The target is the CENP-V/GFA domain-containing protein from Coniophora puteana.

Target sequence: MATHTQGEEKRKVRGSCLCKTVRYELNADADMVWYNICHCIDCRKASGSAFSLDICFSETRSEYKITQGEDALGCWIERNTVSGNPVSRYFCTKCGSLVKLGNPLKPDRHDQSGGGHTPEERERLDRVFVAAGTLDDPVTWVPSQEVFCKDRLPWLQESGLDVPQLHME

Starting minibinder sequence: RLPAENVPQYVYHILNMHPERNDDGDGDGGAAARAEYKRELERLRVAFDAYKARNPATPANELTYRMLDVMLDEQLERLQ

Computed backbone of the complex, before any changes:
Amino acid sequence: MATHTQGEEKRKVRGSCLCKTVRYELNADADMVWYNICHCIDCRKASGSAFSLDICFSETRSEYKITQGEDALGCWIERNTVSGNPVSRYFCTKCGSLVKLGNPLKPDRHDQSGGGHTPEERERLDRVFVAAGTLDDPVTWVPSQEVFCKDRLPWLQESGLDVPQLHME
Amino acid sequence: RLPAENVPQYVYHILNMHPERNDDGDGDGGAAARAEYKRELERLRVAFDAYKARNPATPANELTYRMLDVMLDEQLERLQ
């Protein structure tokens, strides 16, 4: 098997929503850009959890794709963020699982529709943030940082969770 | 201590995936959060410049460096 084209026959990691209607895959060897434990209030509310676990990849280089149930994948665009950049939050419309996050195009920064982005803008938009709890196969990716630790619930620190910690300050 | 290899990822996260809402979706109620964000971006400009000095661009990451420079410059100009 050494003659596969680059990436096509790499081992895949698969994921799915709770009801299995929405399914996705990506390369197991994909370069993780980052893997956050995020304590910010928006992520706590969106996940319904004490924190979120988001693994960022290049969408094209990881070959991330929805393999089933794209028509059941809803998207809610969070606006009015401190950065001014909206966040797309994707979920299964049948069971509610958060599946991924993304970055929609910022309307005030684009003077071309759809296909006229600079290489820098294409690189920025070429990101997918996998909701780690939806992964079905074993993975070696582990959280590389905690962010927004100012919003961390107090019992997490008192319970002795030992992960690298980054504050916004 | 911040792992050195995480500086570009943290810069991207703060610039692009900082979802903290202005209080209850009201932009006027978020003035303190925006001021803190500006201070963080000023620190990140310095940190990313130092990171690039220690980790010169390669063909594999040159586009990422340019993307982050553009994003930082745009946000700092917007928040001036």
């Amino acid at each position: 098997m050494a003659t596969h084209t680059q990436g096509e026959e790499k081992r895949k990691v698969r994921g799915s929503c709770l009801c299995k209607t929405v399914r996705y895959e990506l390369n197991a060897d994909a370069d993780m850009v980052w893997y956050n434990i995020c304590h910010c209030i928006d992520c706590r509310k969106a996940s319904g959890s004490a924190f979120s676990l988001d693994i960022c990849f290049s969408e094209t280089r990881s070959e991330y794709k929805i393999t089933q149930g794209e028509d059941a994948l809803g998207c809610w665009i969070e606006r009015n963020t401190v950065s001014g950049n909206p966040v797309s939050r994707y979920f299964c419309t049948k069971c509610g699982s958060l599946v991924k996050l993304g970055n929609p195009l910022k309307p005030d920064r684009h003077d071309q529709s759809g296909g006229g982005h600079t290489p820098e803008e294409r690189e920025r938009l070429d990101r997918v943030f996998v909701a780690a709890g939806t992964l079905d196969d074993p993975v070696t990716w582990v959280p590389s940082q905690e962010v927004f630790c100012k919003d961390r619930l107090p019992w997490l620190q008192e319970s002795g969770l030992d992960v690298p910690q980054l504050h916004m300050e | 201590r911040l792992p050195a290899e995480n500086v570009p990822q943290y810069v991207y996260h703060i610039l692009n995936m900082h979802p903290e809402r202005n209080d209850d979706g009201d932009g006027d109620g978020g003035a303190a959060a925006r001021a803190e964000y500006k201070r963080e971006l000023e620190r990140l400009r310095v940190a990313f410049d130092a990171y690039k000095a220690r980790n010169p661009a390669t063909p594999a990451n040159e586009l990422t460096y340019r993307m982050l420079d553009v994003m930082l410059d745009e946000q700092l100009e917007r928040l001036q």

All structures and binding effects described here are computed, not measured.

The first step, Y12E/P19Y, ranks higher than the starting design and becomes the parent. In helix 1 of the binder, Tyr12 lies against target Arg124, Arg127 and Phe129, whereas Glu12 forms a salt bridge with Arg127. In the following loop, Tyr19 trades the proline's contacts with target Cys40 and Asp42 for Val82 and Phe148. The charge pairing is a plausible source of the gain, but neither mutation is tested alone.

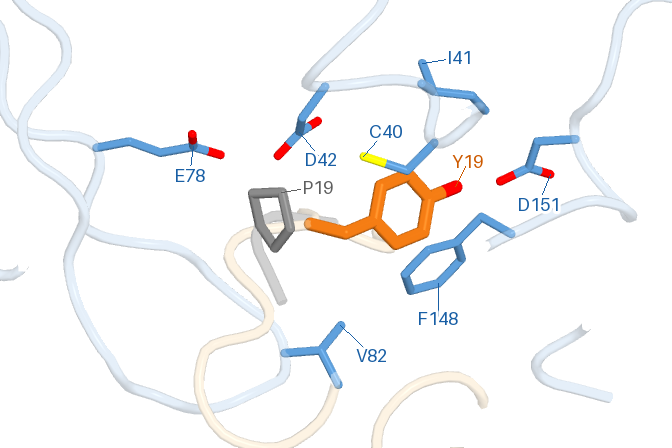
P19Y near target Cys40, Asp42, Val82 and Phe148, with the old side chain gray, the new one orange and target residues blue. The close-ups each come from a single predicted structure, whose polar contacts are dashed; the text goes by what most predictions agree on, which may be fewer bonds.

N6F/R21Y ranks far lower and is discarded. The variant cannot be placed reliably on the target. In the parent, Asn6 of helix 1 hydrogen-bonds to target Gln145 and the Ser144 backbone, which a phenylalanine side chain cannot do, while loop residue Arg21 only grazes target Val82.

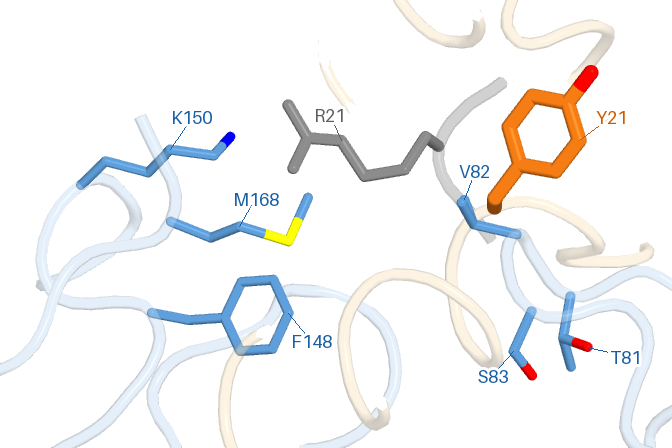
R21Y laid onto the parent's pose, near target Val82, Phe148 and Lys150.

N16L/Y19P/T64F ranks level with the parent, which is retained. The binder's Asn16 and Thr64 give up hydrogen bonds to target Arg124 and Glu123, respectively. In exchange, Leu16 rests against target Asn103 and Arg124, and Phe64 in helix 3 reaches Val33. Pro19 returns to target Cys40 and Asp42. The new packing may offset the lost polar contacts.

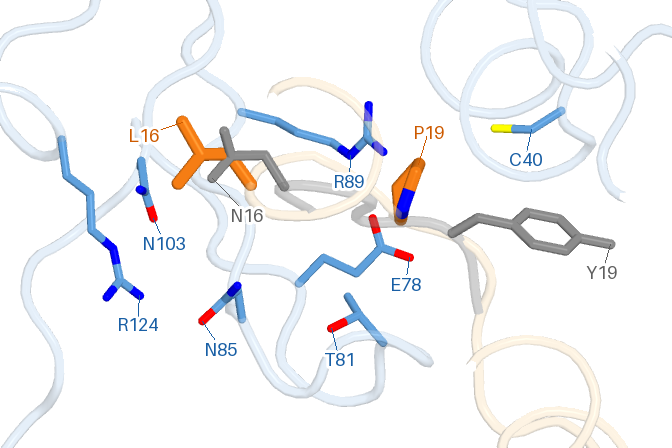
Y19P and N16L with target Cys40, Asn103 and Arg124.

E20R/Y37R is predicted to weaken binding sharply and is dropped. No dependable pose emerges. The parent's loop residue Glu20 touches the target only lightly, but Tyr37 in helix 2 covers target Val82 and Ser83. A flexible, charged arginine may be a poor substitute for that ring, although either mutation could be responsible.

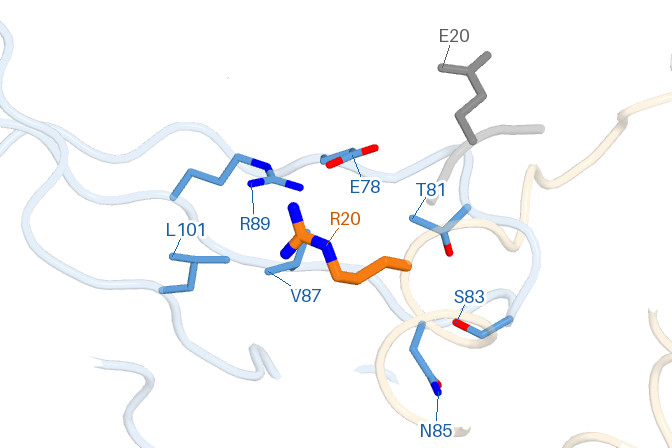
E20R laid onto the parent's pose, near target Glu78, Thr81 and Arg89.

Y10A/I14Q also ranks far lower, with an uncertain pose, and the parent stands. Both mutations strip hydrophobic surface from helix 1 of the binder. Tyr10 contacts target Val147 and Leu166 and hydrogen-bonds to the His167 backbone, while Ile14 meets Phe148 and Met168. A small alanine and a polar glutamine probably cover this nonpolar patch poorly.

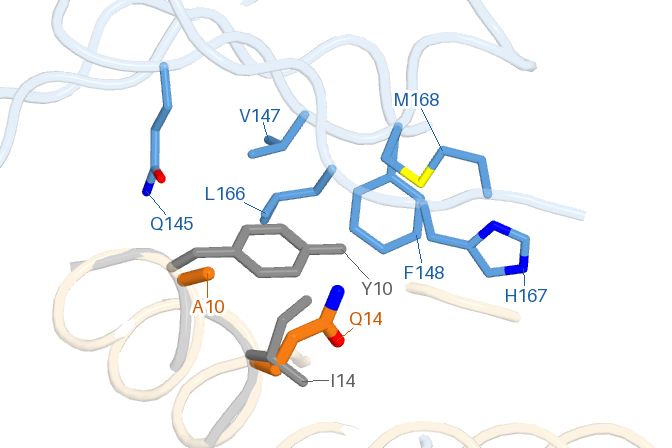
Y10A and I14Q beside target Val147, Phe148, Leu166 and Met168.

H13T/N16Q/Y19P is predicted to strengthen binding and becomes the parent. In helix 1 of the binder, Thr13 loses the histidine's contact with target Trp34, but keeps the Val147 contact and the hydrogen bond to Asn36 and adds a bond to Gln145. Its hydroxyl and methyl groups appear to suit this mixed surface. The binder's Gln16 bonds to the backbone of target Arg124, and Pro19 sits against Cys40 and Phe148. Y19P also appears in the neutral third step, which hints that positions 13 and 16 contribute.

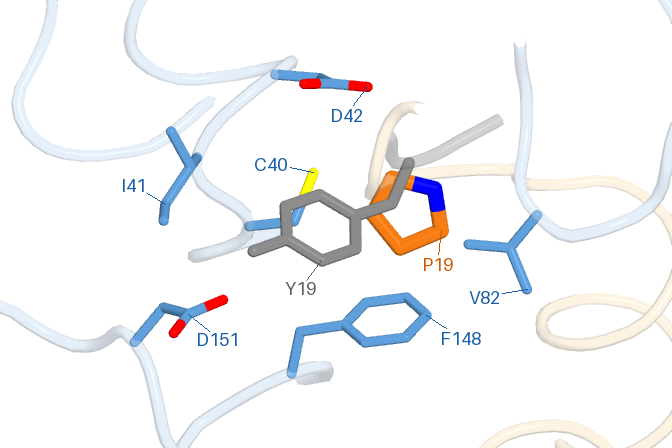
Y19P among target Cys40, Asp42, Val82 and Phe148.

P3V/P59A leaves the ranking essentially unchanged and is not kept. Both positions lie in binder loops. Val3 touches target Pro164 as the proline does, and position 59 has no lasting contact with either side chain.

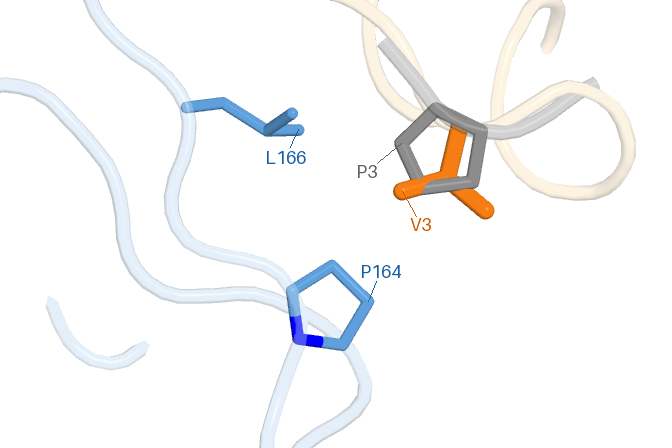
P3V next to target Pro164 and Leu166.

With Q9K/Y10W/R43H, the design ranks far lower and is rejected. In helix 1 of the binder, Lys9 lacks the glutamine's hydrogen bond to target Ser144 and only brushes Trp34. Trp10 loses the tyrosine's contacts with target Val147, Leu166 and His167, suggesting that the larger ring does not fit there. His43 in helix 2 gives up only a marginal contact with target Glu169.

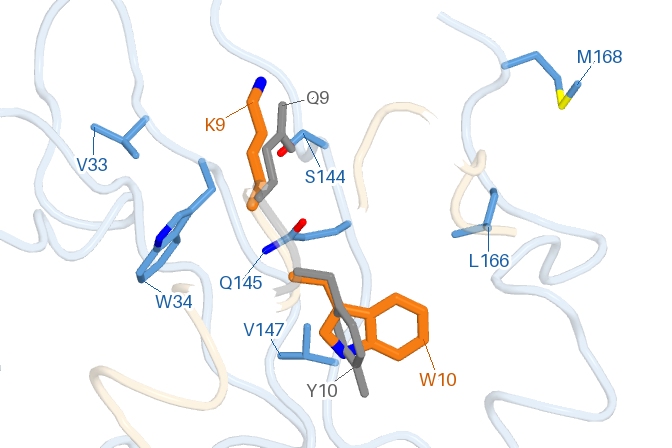
Y10W and Q9K with target Trp34, Ser144, Gln145 and Val147.

E36H/R66M ranks lower, so the parent stays. The mutations remove salt bridges from binder Glu36 in helix 2 to target Lys150, and from binder Arg66 in helix 3 to target Glu120. His36 instead contacts target Met168 and Glu169, and Met66 still lies against Glu120. These contacts, and a new salt bridge from binder Glu74 to target Arg124, apparently do not compensate.

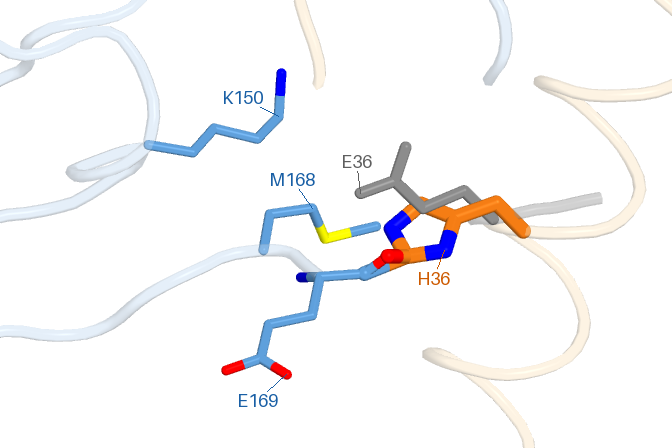
E36H near target Lys150, Met168 and Glu169.

A large predicted weakening of binding follows E12G/N22T/M71E, which is discarded. The binder's Gly12 cannot pair with target Arg127, and glycine tends to destabilize helices. Thr22 stays close to target Asn80 but lacks the asparagine's backbone hydrogen bonds to it, and the main-chain bond from binder Glu20 to target Val82 also disappears. In helix 3, Glu71 replaces the methionine's packing against target Arg124 with a salt bridge, which does not rescue the design.

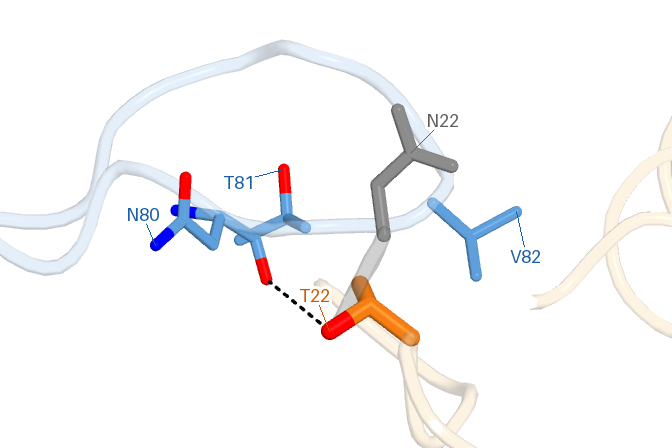
N22T beside target Asn80, Thr81 and Val82.

R21L/L63N/V70K ranks far below the parent and is set aside. The binder's Leu21 shifts from the arginine's place at target Asp42 to Asn80, Thr81 and Val82, while Asn22 loses its backbone bonds to Asn80. In helix 3, Asn63 retains little of the leucine's contact with target Pro119, Glu120 and Glu123, and Lys70 loses the valine's contact with Glu120. Although acidic, this target helix may favor nonpolar partners at these positions.

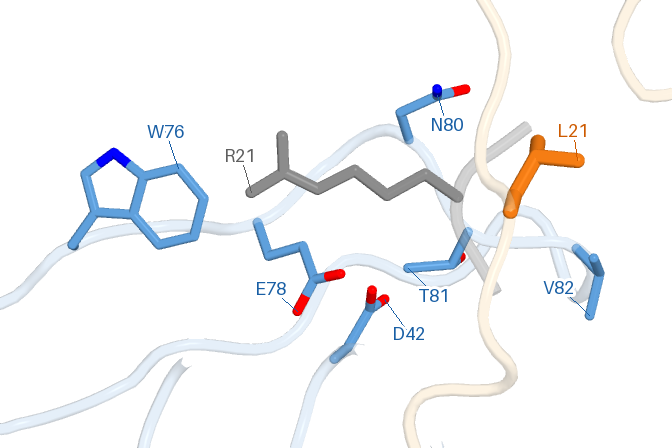
R21L with target Asp42, Asn80, Thr81 and Val82.

Y10F/E12Q/E40D is predicted to weaken binding greatly and is not kept. The binder's Phe10 still meets target Val147 and Leu166 but has no hydroxyl to bond to the His167 backbone. Neutral Gln12 loses the salt bridge to target Arg127, while Asp40 in helix 2 keeps the contact with Met168. The binder loop also loses its backbone bonds to target Asn80 and Val82, so the cost of these conservative mutations may extend beyond their own sites.

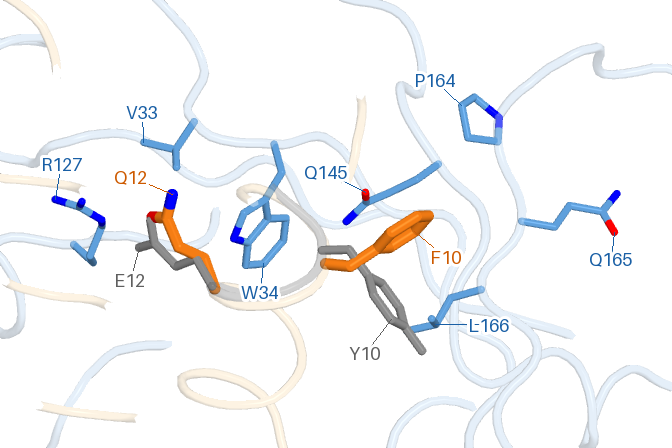
Y10F and E12Q near target Trp34, Arg127, Gln145 and Leu166.

The next step, T13H/Q16M/H18G, ranks lower and leaves the parent in place. The binder's His13 regains target Trp34 but lacks the threonine's bond to Gln145. Met16 spreads over target Asn103, Arg124, Arg127 and Phe129 while losing the bond to the Arg124 backbone. In the loop, Gly18 gives up the histidine's hydrogen bond to target Ser83 and its packing against Asn85 and Val87.

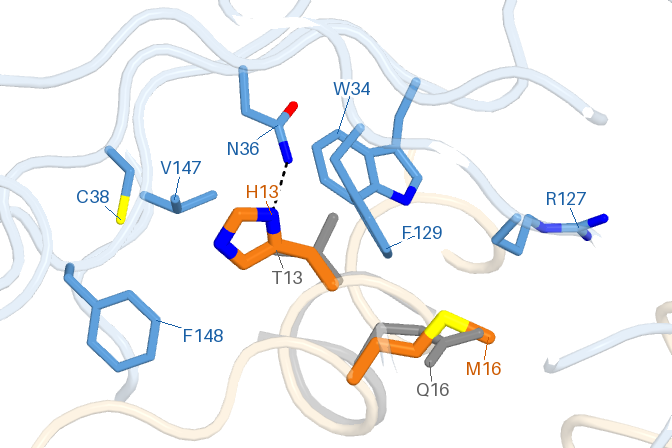
T13H and Q16M with target Trp34, Asn36, Arg127 and Phe129.

R1P/H18G/D23P ranks about the same as the parent and is not carried forward. The binder's Arg1 and Asp23 have only faint contacts to lose. Gly18 again sheds most of the histidine's contacts, so the previous decline may owe more to positions 13 and 16. The loop's backbone bonds to target Asn80 disappear, but binder Pro19 takes over the Val82 bond from Glu20.

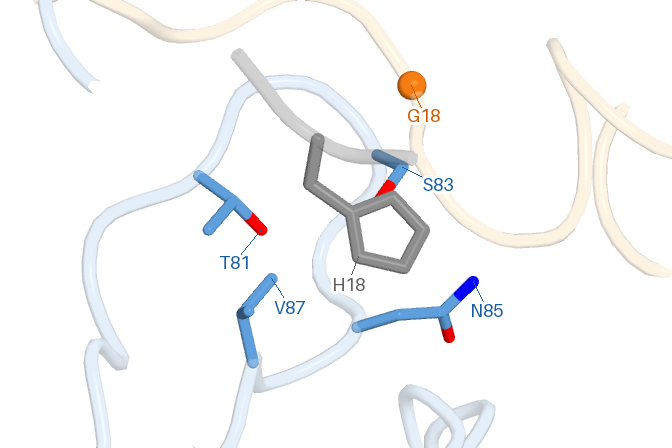
H18G beside target Thr81, Ser83, Asn85 and Val87.

R1E/R66L/R78K ranks far lower and is dropped. Binder position 1 remains peripheral, but Leu66 forfeits the salt bridge to target Glu120. At the end of helix 3, Arg78 hydrogen-bonds to the backbones of target Val82 and Ser83, whereas Lys78 only skims Asn85, perhaps because it lacks the broad guanidinium group. The binder loop's backbone bonds to target Asn80 and Val82 are also lost.

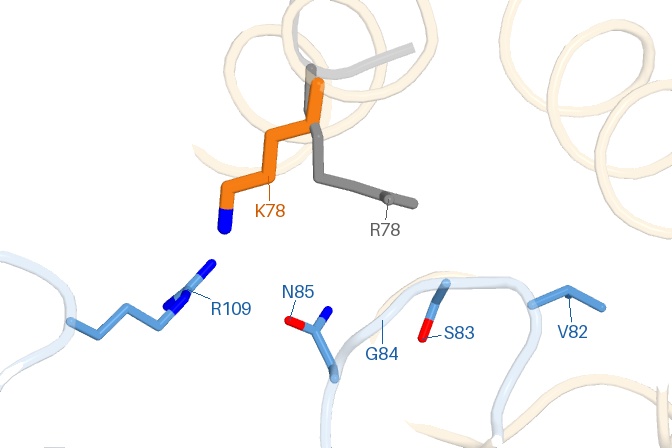
R78K near target Val82, Ser83 and Asn85.

H18Y/E20G/N22D ranks higher and becomes the parent. The binder's Tyr18 leaves the histidine's site around target Ser83 for the nonpolar Val82 and Phe148. Gly20 removes a negative charge near target Asp151, keeps the main-chain bond to Val82 and adds a backbone bond to Asp42. Asp22 preserves the main-chain pairing with target Asn80, and the unchanged binder Arg21 now lies against Glu78 and Asn80. Less repulsion and a better-seated loop may together explain the gain.

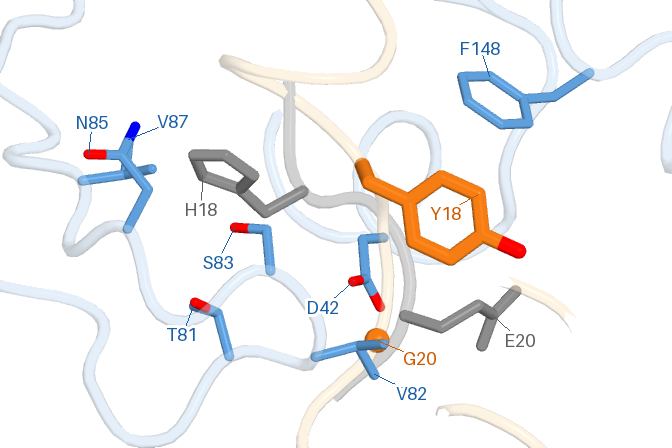
H18Y and E20G with target Asp42, Val82, Ser83 and Phe148.

This design is the best overall. It carries Y12E/H13T/N16Q/H18Y/E20G/N22D, ranks far higher than the start and has a confidently predicted interface.

Final sequence: RLPAENVPQYVETILQMYPGRDDDGDGDGGAAARAEYKRELERLRVAFDAYKARNPATPANELTYRMLDVMLDEQLERLQ

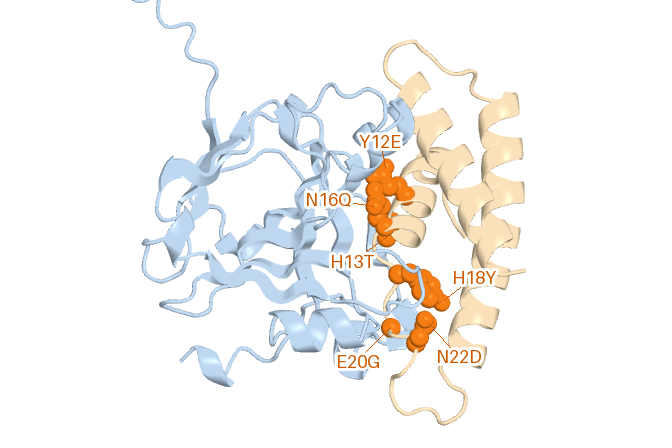
The final complex, with the target pale blue, the binder pale orange and side chains that differ from the start as orange spheres.

The predictions favor a binder whose helix 1 presents Tyr10 and Ile14 to target Val147 and Phe148, and an acidic residue 12 to Arg127. Hydrogen-bonding side chains suit binder positions 6, 9, 13 and 16, facing target Ser144, Gln145, Asn36 and the Arg124 backbone. The favored loop places Tyr18 against target Val82 and Phe148, Pro19 against Cys40, and Arg21 in salt bridges with Asp42 and Glu78, while Gly20 and Asp22 pair with the Val82 and Asn80 backbones. The binder's Tyr37 and Arg78 also hold target Val82 and Ser83. Along helix 3, nonpolar residues 63, 67, 70 and 71 cover the target helix from Pro119 to Arg124, and Arg66 pairs with Glu120.

Because every step combines mutations, these preferences are inferences. The predictions disfavor replacing the binder's Tyr10, neutralizing Glu12 or Arg66, making its hydrophobic contacts polar, and losing the loop's backbone bond to target Val82.